Nanobody substitutions against a LytR/AlgR family DNA-binding response regulator from Flavobacteriaceae

Target: MKNLIIAFSGKNKIQYIQGLKDYLKIYVSHSPKPILTLMSFREINDKVSSQQFFRVHKSFIINASHIEAIQKSKIIIGKIRIPIGESYRADFLHRLGLK

Starting nanobody, with both chains numbered sequentially: QVQLQESGGGLVQPGGSLRLSCAASGRILIIIEMSWFRQAPGKEREFVAVAFRAGNRTFYADSVQGRFTVSRDDAKNTVYLQMNSLKPEDTAVYYCAIFALLPSGVVLRYWGQGTQVTVSS

Modelled complex:
């Protein structure tokens, strides 16, 4: 509970969110361990800004402000390479203004 | 080579105003986002504001909403941050950043070197 409150009071520190069955891993800046929470992607979408947080894969929501690069269909945040799911690509590119 | 140059920082009294500018140069196809971040001494860099190319949309951190205004001039590849009602808590190095599509087809984020803003009585 306290770790979840900290994550949402500092939403701009969230780098990306990974889904695992019924759990989400919330990765925040300057923390080696993710925050684990019993939430769905639908529930987390209601708590974060759709202007900064994009679903890019069935298993990933990313914070666009933490994207360092996009190349070869991978989103790079720090040392992590996140795939862009084919069914999410068009919406993602459209929202970036790249069509 | 893409480069960013911030300007407009300085010393100002509480309640005052400053306008920051940041110009991007180099070979760029599209600047998707132009944004401002800041870093106060002993703290992590934090997001301040972003101006998206798509839809001319803007978005702000809660701490600056209503006091700061971000805008962009795409003809000059320049982003501005108008900072009003400045508080001592706004004291930081302000960095501009762009998220840009390059001729190679790669999208990259580029950072400026920063400009100091000091708000003190």
């Amino acid at each position: 509970m306290k770790n979840l409150i900290i994550a949402f009071s500092g939403k701009n520190k969230i780098q990306y969110i990974q889904g695992l069955k019924d759990y989400l891993k919330i990765y925040v800046s300057h923390s080696p361990k993710p925050i684990l929470t019993l939430m769905s992607f639908r529930e987390i979408n209601d708590k974060v800004s759709s202007q900064q947080f994009f679903r890019v894969h069935k298993s990933f929501i990313i914070n666009a402000s933490h994207i360092e690069a996009i190349q070869k269909s991978k989103i790079i945040i720090g040392k992590i390479r996140i795939p862009i799911g084919e069914s999410y690509r068009a919406d993602f590119l459209h929202r970036l203004g790249l069509k | 080579q893409v480069q960013l140059q911030e300007s407009g920082g300085g010393l100002v009294q509480p309640g005052g105003s400053l306008r920051l500018s940041c110009a991007a140069s180099g070979r760029i196809l599209i600047i998707i986002e132009m944004s401002w971040f800041r870093q106060a001494p002993g703290k992590e860099r934090e997001f301040v504001a972003v101006a998206f190319r798509a839809g001319n949309r803007t978005f702000y951190a809660d701490s600056v909403q209503g006091r700061f205004t971000v805008s962009r001039d795409d003809a000059k590849n320049t982003v501005y941050l108008q900072m009003n009602s400045l508080k001592p808590e706004d004291t930081a190095v302000y960095y501009c950043a762009i998220f840009a599509l390059l001729p190679s087809g790669v999208v990259l984020r580029y950072w400026g070197q920063g400009t100091q803003v000091t708000v003190s009585s």

All structures and binding outcomes here were computed rather than measured.

The F52W/R53K mutant's predicted affinity rose far above that of the starting nanobody. In CDR2, F52 had touched target Q51, whereas tryptophan reached F54, A64 and L96 and hydrogen-bonded to Q52. K53 gave up arginine's bond to the target G97 backbone. The larger ring probably filled a hydrophobic patch better, though the substitutions were not separated. This became the working design.

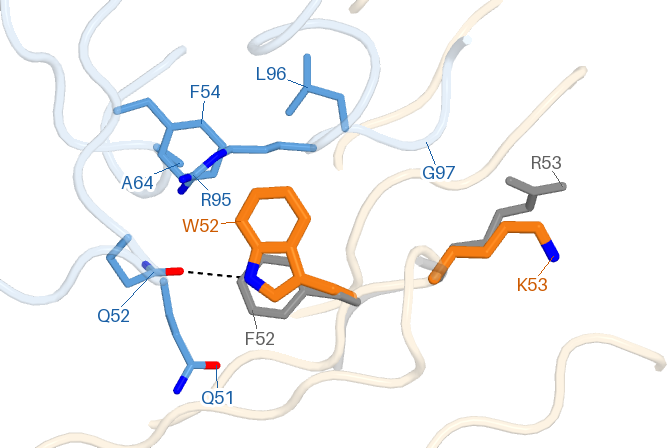
F52W/R53K near target Q51, Q52, F54, A64, L96 and G97, with old side chains gray, new ones orange and target residues blue. Here and below, any dashes link polar atoms that lie close in one sampled model; the text follows the consensus of the predictions, so the two can differ.

Relative to the working design, I30T/R109G made the predicted interaction far weaker. No reliable binding pose emerged. I30 in CDR1 had only grazed target G97 and L98, while R109 in CDR3 had hydrogen-bonded to the backbones of A64, I67 and E68. That made R109G the likelier culprit, since glycine removes the side chain and loosens the loop.

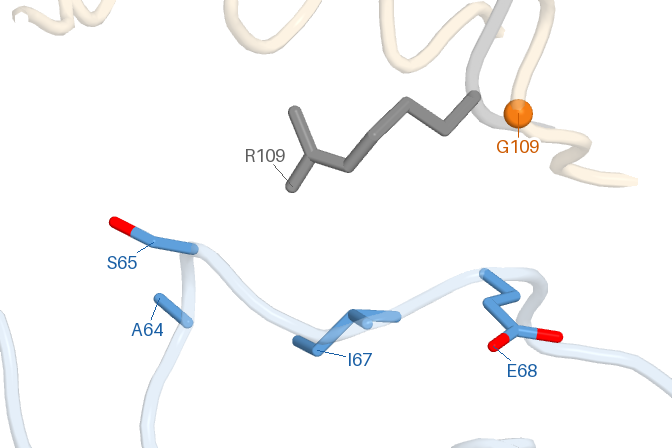
R109G beside target A64, S65, I67 and E68.

With F99L, binding was predicted to be better. This CDR3 phenylalanine had contacted target I67 and I70, and leucine kept only I67. The contacts did not explain the gain, though a smaller hydrophobic side chain may have fitted more comfortably. F99L joined the working design.

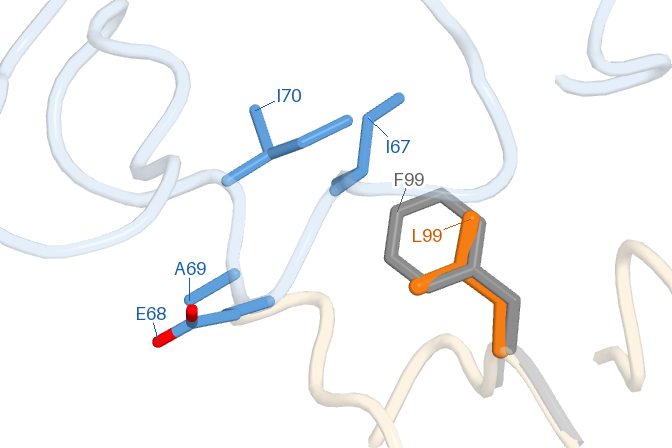
F99L beside target I67, E68, A69 and I70.

Given I32F/R109M, the mutant was expected to fall far short of the working design. In CDR1, F32 added target G97 to isoleucine's L96 and L98 contacts, but binder I30 lost L98, and W52 lost F54 and L96. M109 kept the backbone pairing with target E68 but lost the bonds to A64 and I67, as its side chain cannot donate hydrogen bonds. Either substitution could have contributed.

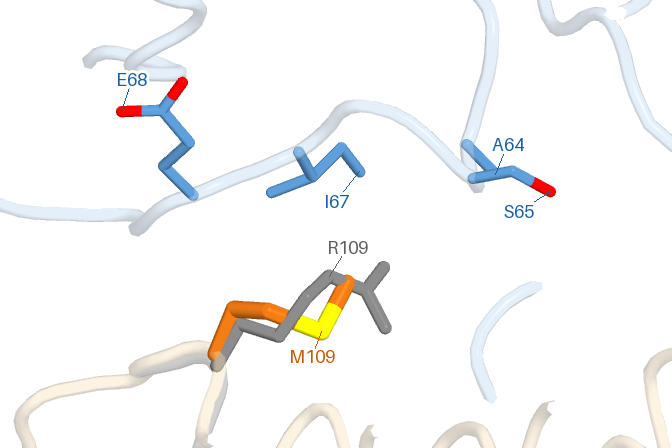
R109M beside target A64, S65, I67 and E68.

Predicted binding suffered with F59G/R109K. Glycine removed the CDR2 ring that had lain against target S49, Q51 and Q52. K109 kept E68 and bonded to the S65 backbone instead of A64 and I67, perhaps partly replacing arginine. Binder R57 gained a bond to target Q51 but also sat near the like-charged R95.

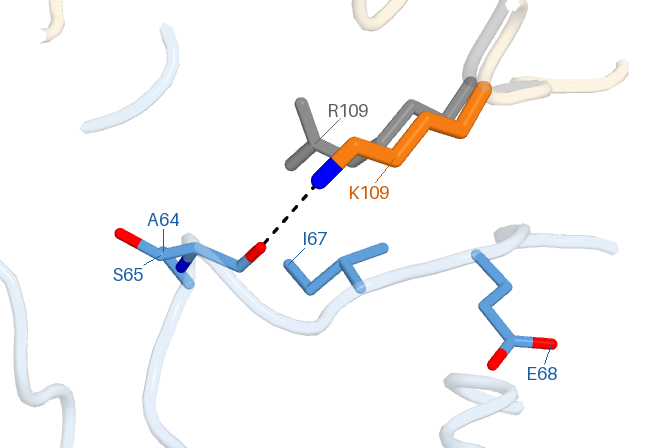
R109K beside target A64, S65, I67 and E68.

The R57E/F59Y mutant's affinity probably stayed level with the working design, which was kept. In CDR2, E57 traded arginine's bond to the target R95 backbone for one to Q51. Y59 retained S49, Q51 and Q52, suggesting that either aromatic ring suited this surface, and framework F47 picked up target Q52.

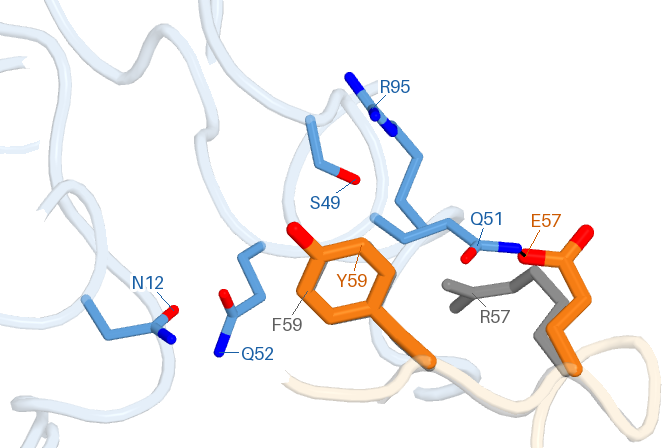
R57E/F59Y near target S49, Q51, Q52 and R95.

R109N alone made the modelled interaction far weaker. Asparagine preserved the E68 contacts but lost the bonds to the target A64 and I67 backbones, and binder W52 shifted from F54 and A64 toward Q51 and Q52. This isolated the importance of R109. Polarity was apparently insufficient without arginine's reach and its guanidinium group, which can engage several backbone carbonyls at once.

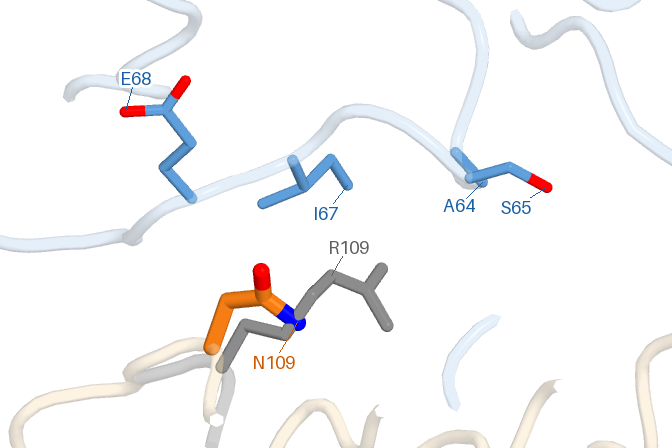
R109N beside target A64, S65, I67 and E68.

With L108Y, binding was likely to be comparable. Leucine and tyrosine both rested against target A69 from CDR3, so the ring found no new partner, and L108 stayed.

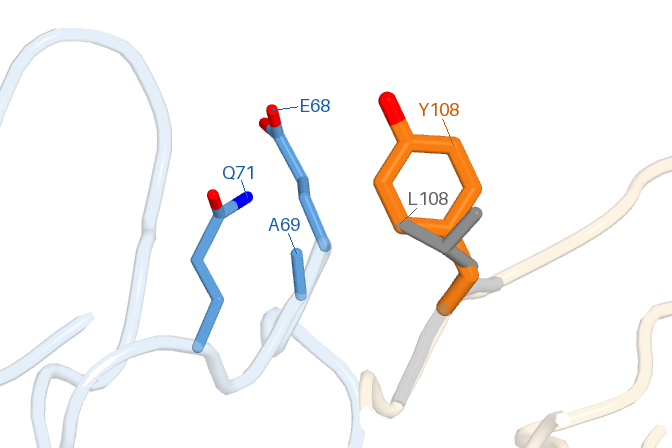
L108Y beside target E68, A69 and Q71.

W52F/V107A was expected to bind less well than the working design. F52 kept target A64 but lost F54 and L96, and binder L101 lost target L98. A107 in CDR3 retained valine's contact and backbone hydrogen bond with target I70. That pointed toward the smaller ring at 52, without clearing V107A.

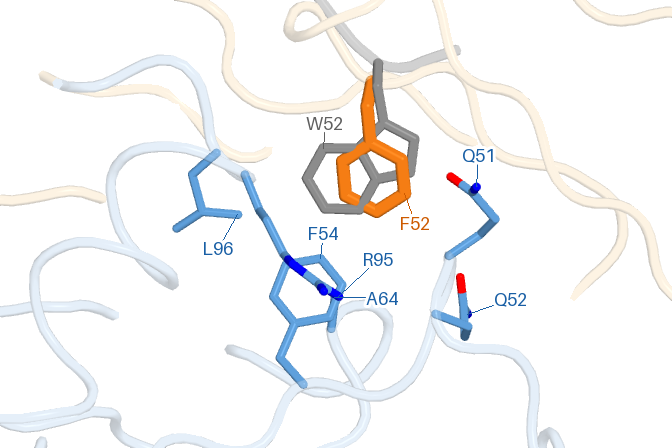
W52F near target Q51, Q52, F54, A64 and L96.

With W52L/F59Q, predicted binding declined. L52 left target F54, A64 and L96 and merely brushed Q51 and Q52. Q59 kept target Q51 and hydrogen-bonded to S50, but lost S49 and Q52. Binder E33 also gained a bond to target Q52, yet these polar additions apparently could not replace the aromatic surfaces.

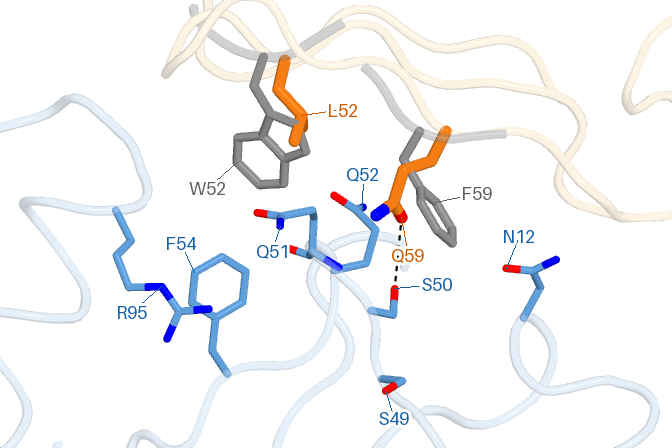
W52L/F59Q near target S49, S50, Q51, Q52 and F54.

The I32P/F59V mutant's affinity probably sank below that of the working design. P32 kept target L98 but lost L96, V59 kept Q51 and Q52 but lost S49, and binder I30 slipped off L98. Both replacements covered less of the target, and proline may also have bent CDR1, so the cost could not be assigned to either.

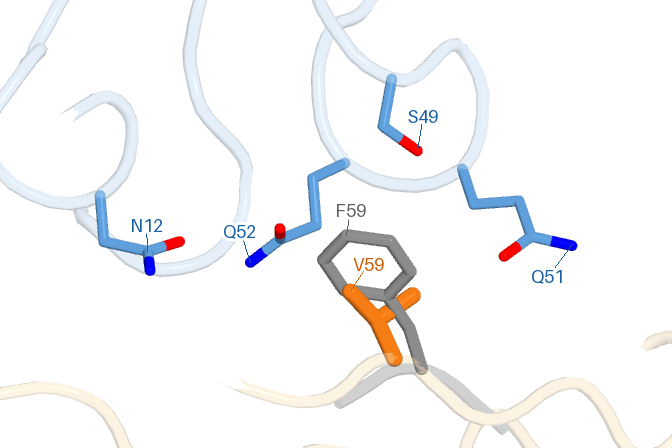
F59V near target N12, S49, Q51 and Q52.

W52I/R109N left the predicted interaction far weaker. The mutant had no dependable pose from which to read contacts. It removed both the ring lying against target F54, A64 and L96 and the arginine bonded to A64 and I67. Since R109N had already been very costly alone, the share due to W52I was unclear.

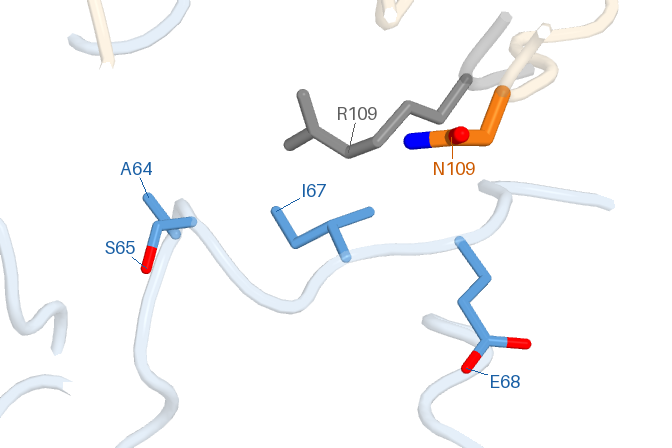
R109N beside target A64, S65, I67 and E68.

With L29S, binding was predicted to be similar. Neither leucine nor serine at this CDR1 position made a lasting target contact, which probably explained the indifference. L29 was retained.

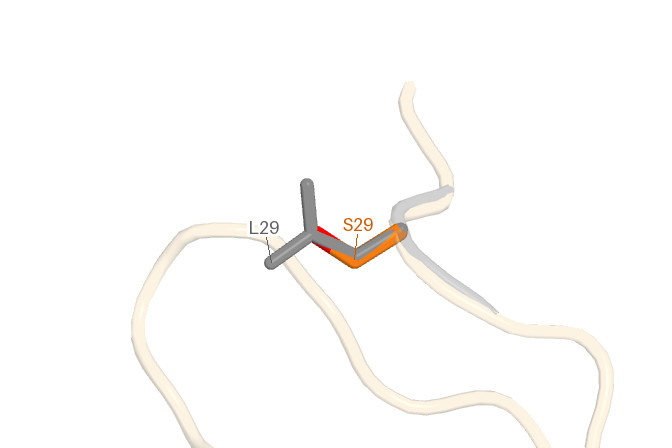
L29S, with no target residue close enough to be drawn.

I30V/V106H was expected to equal the working design. V30 still touched target L98, and H106 in CDR3 met target Q71 just as valine had. Both sites appeared to have some latitude, but neither substitution was carried forward.

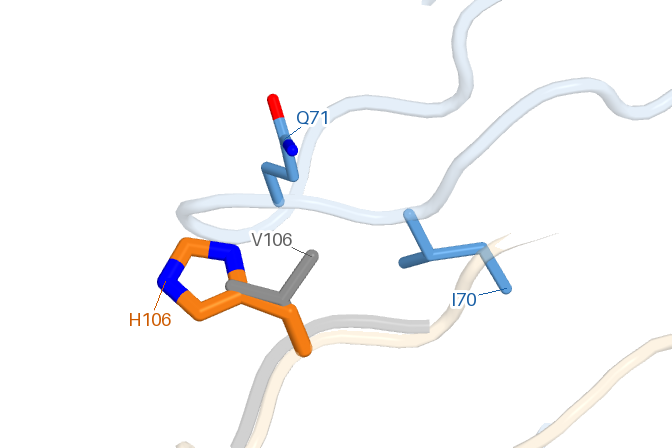
V106H beside target I70 and Q71.

Predicted binding was essentially unaffected by A54M. This CDR2 alanine had skimmed target H94 through G97, and methionine made firmer contact with H94, R95 and G97. The added contact brought no evident benefit, perhaps because confining a flexible side chain has its own cost, and A54 stayed.

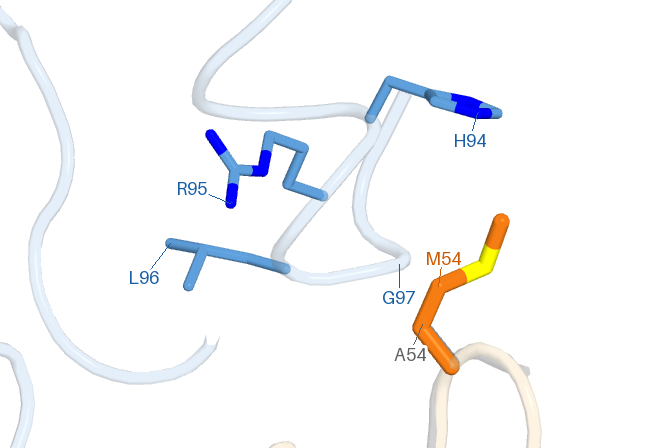
A54M beside target H94, R95, L96 and G97.

The E33D mutant's affinity probably remained about level. The CDR1 glutamate had only just reached target A64, and the shorter aspartate made no consistent contact. There seemed to be little to lose, and E33 was kept.

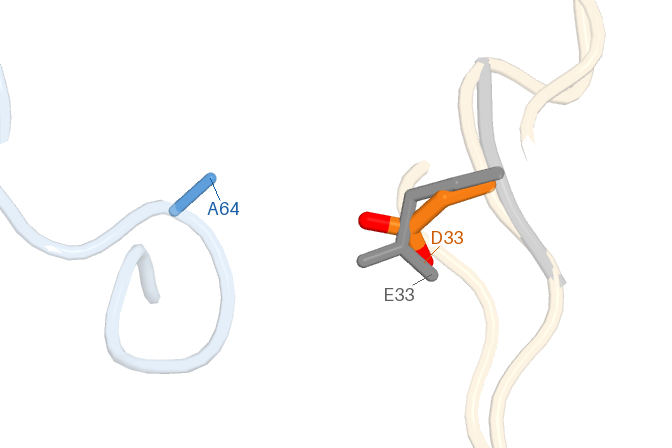
E33D near target A64.

F59L made the modelled interaction weaker. Leucine held target Q52 but lost S49 and Q51, while binder W52 moved from F54, A64 and L96 toward Q51 and Q52. As a single substitution, this suggested that hydrophobicity alone was insufficient at 59, where the flat ring may also have helped to seat W52.

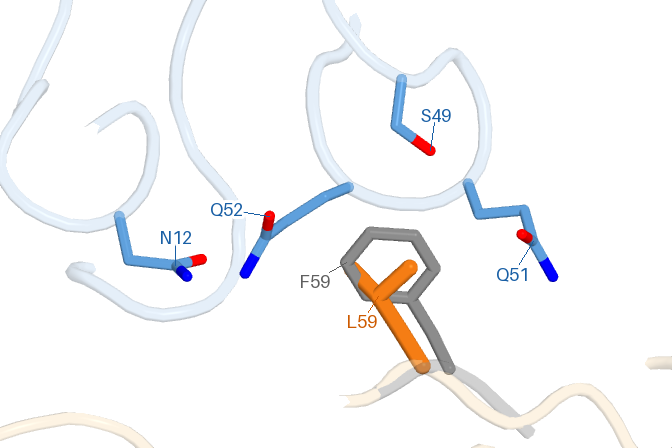
F59L near target N12, S49, Q51 and Q52.

With V50L, binding was expected to be much the same. This CDR2 valine had grazed target Q52, and leucine added only glancing contact with Q51 and S65. Binder R57 gained a bond to target Q51 while I30 lost L98, and the substitution was not adopted.

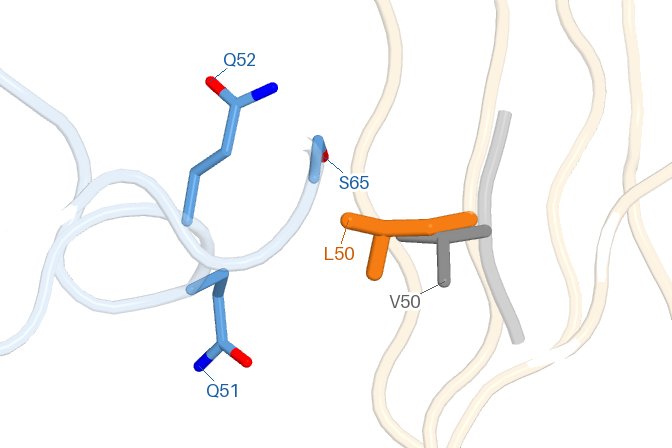
V50L near target Q51, Q52 and S65.

The best design overall was F52W/R53K/F99L, with a confidently modelled interface and predicted binding far better than at the start.

Final sequence: QVQLQESGGGLVQPGGSLRLSCAASGRILIIIEMSWFRQAPGKEREFVAVAWKAGNRTFYADSVQGRFTVSRDDAKNTVYLQMNSLKPEDTAVYYCAILALLPSGVVLRYWGQGTQVTVSS

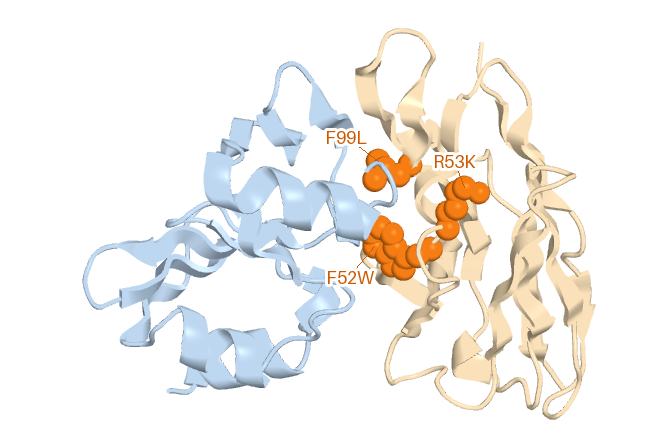
The whole final complex, with the target pale blue, the binder pale orange and side chains that differ from the start as orange spheres.

For this target, the predictions favored arginine at binder 109, bonded to the target A64 and I67 backbones, with CDR3 pairing backbone to backbone at E68 and I70. They also favored tryptophan at 52 against target F54, A64 and L96, an aromatic ring at 59 across S49, Q51 and Q52, and leucine over phenylalanine at 99 beside I67. Binder I30, I32 and L101 supplied aliphatic cover for the target L96 and L98 patch. Framework F37, F47 and E44 also contacted the target, the last through a salt bridge with K13, but were never varied.

The changes to avoid were replacing R109, shrinking W52 and removing the ring at 59, although the evidence at 52 came only from paired substitutions. Replacing I32 also went with poorer predicted binding, again never alone. The substitutions tried at binder 29, 33, 50, 54 and 108, and the pairs I30V/V106H and R57E/F59Y, were tolerated without predicted gain, so extra bulk or contact was not enough in itself.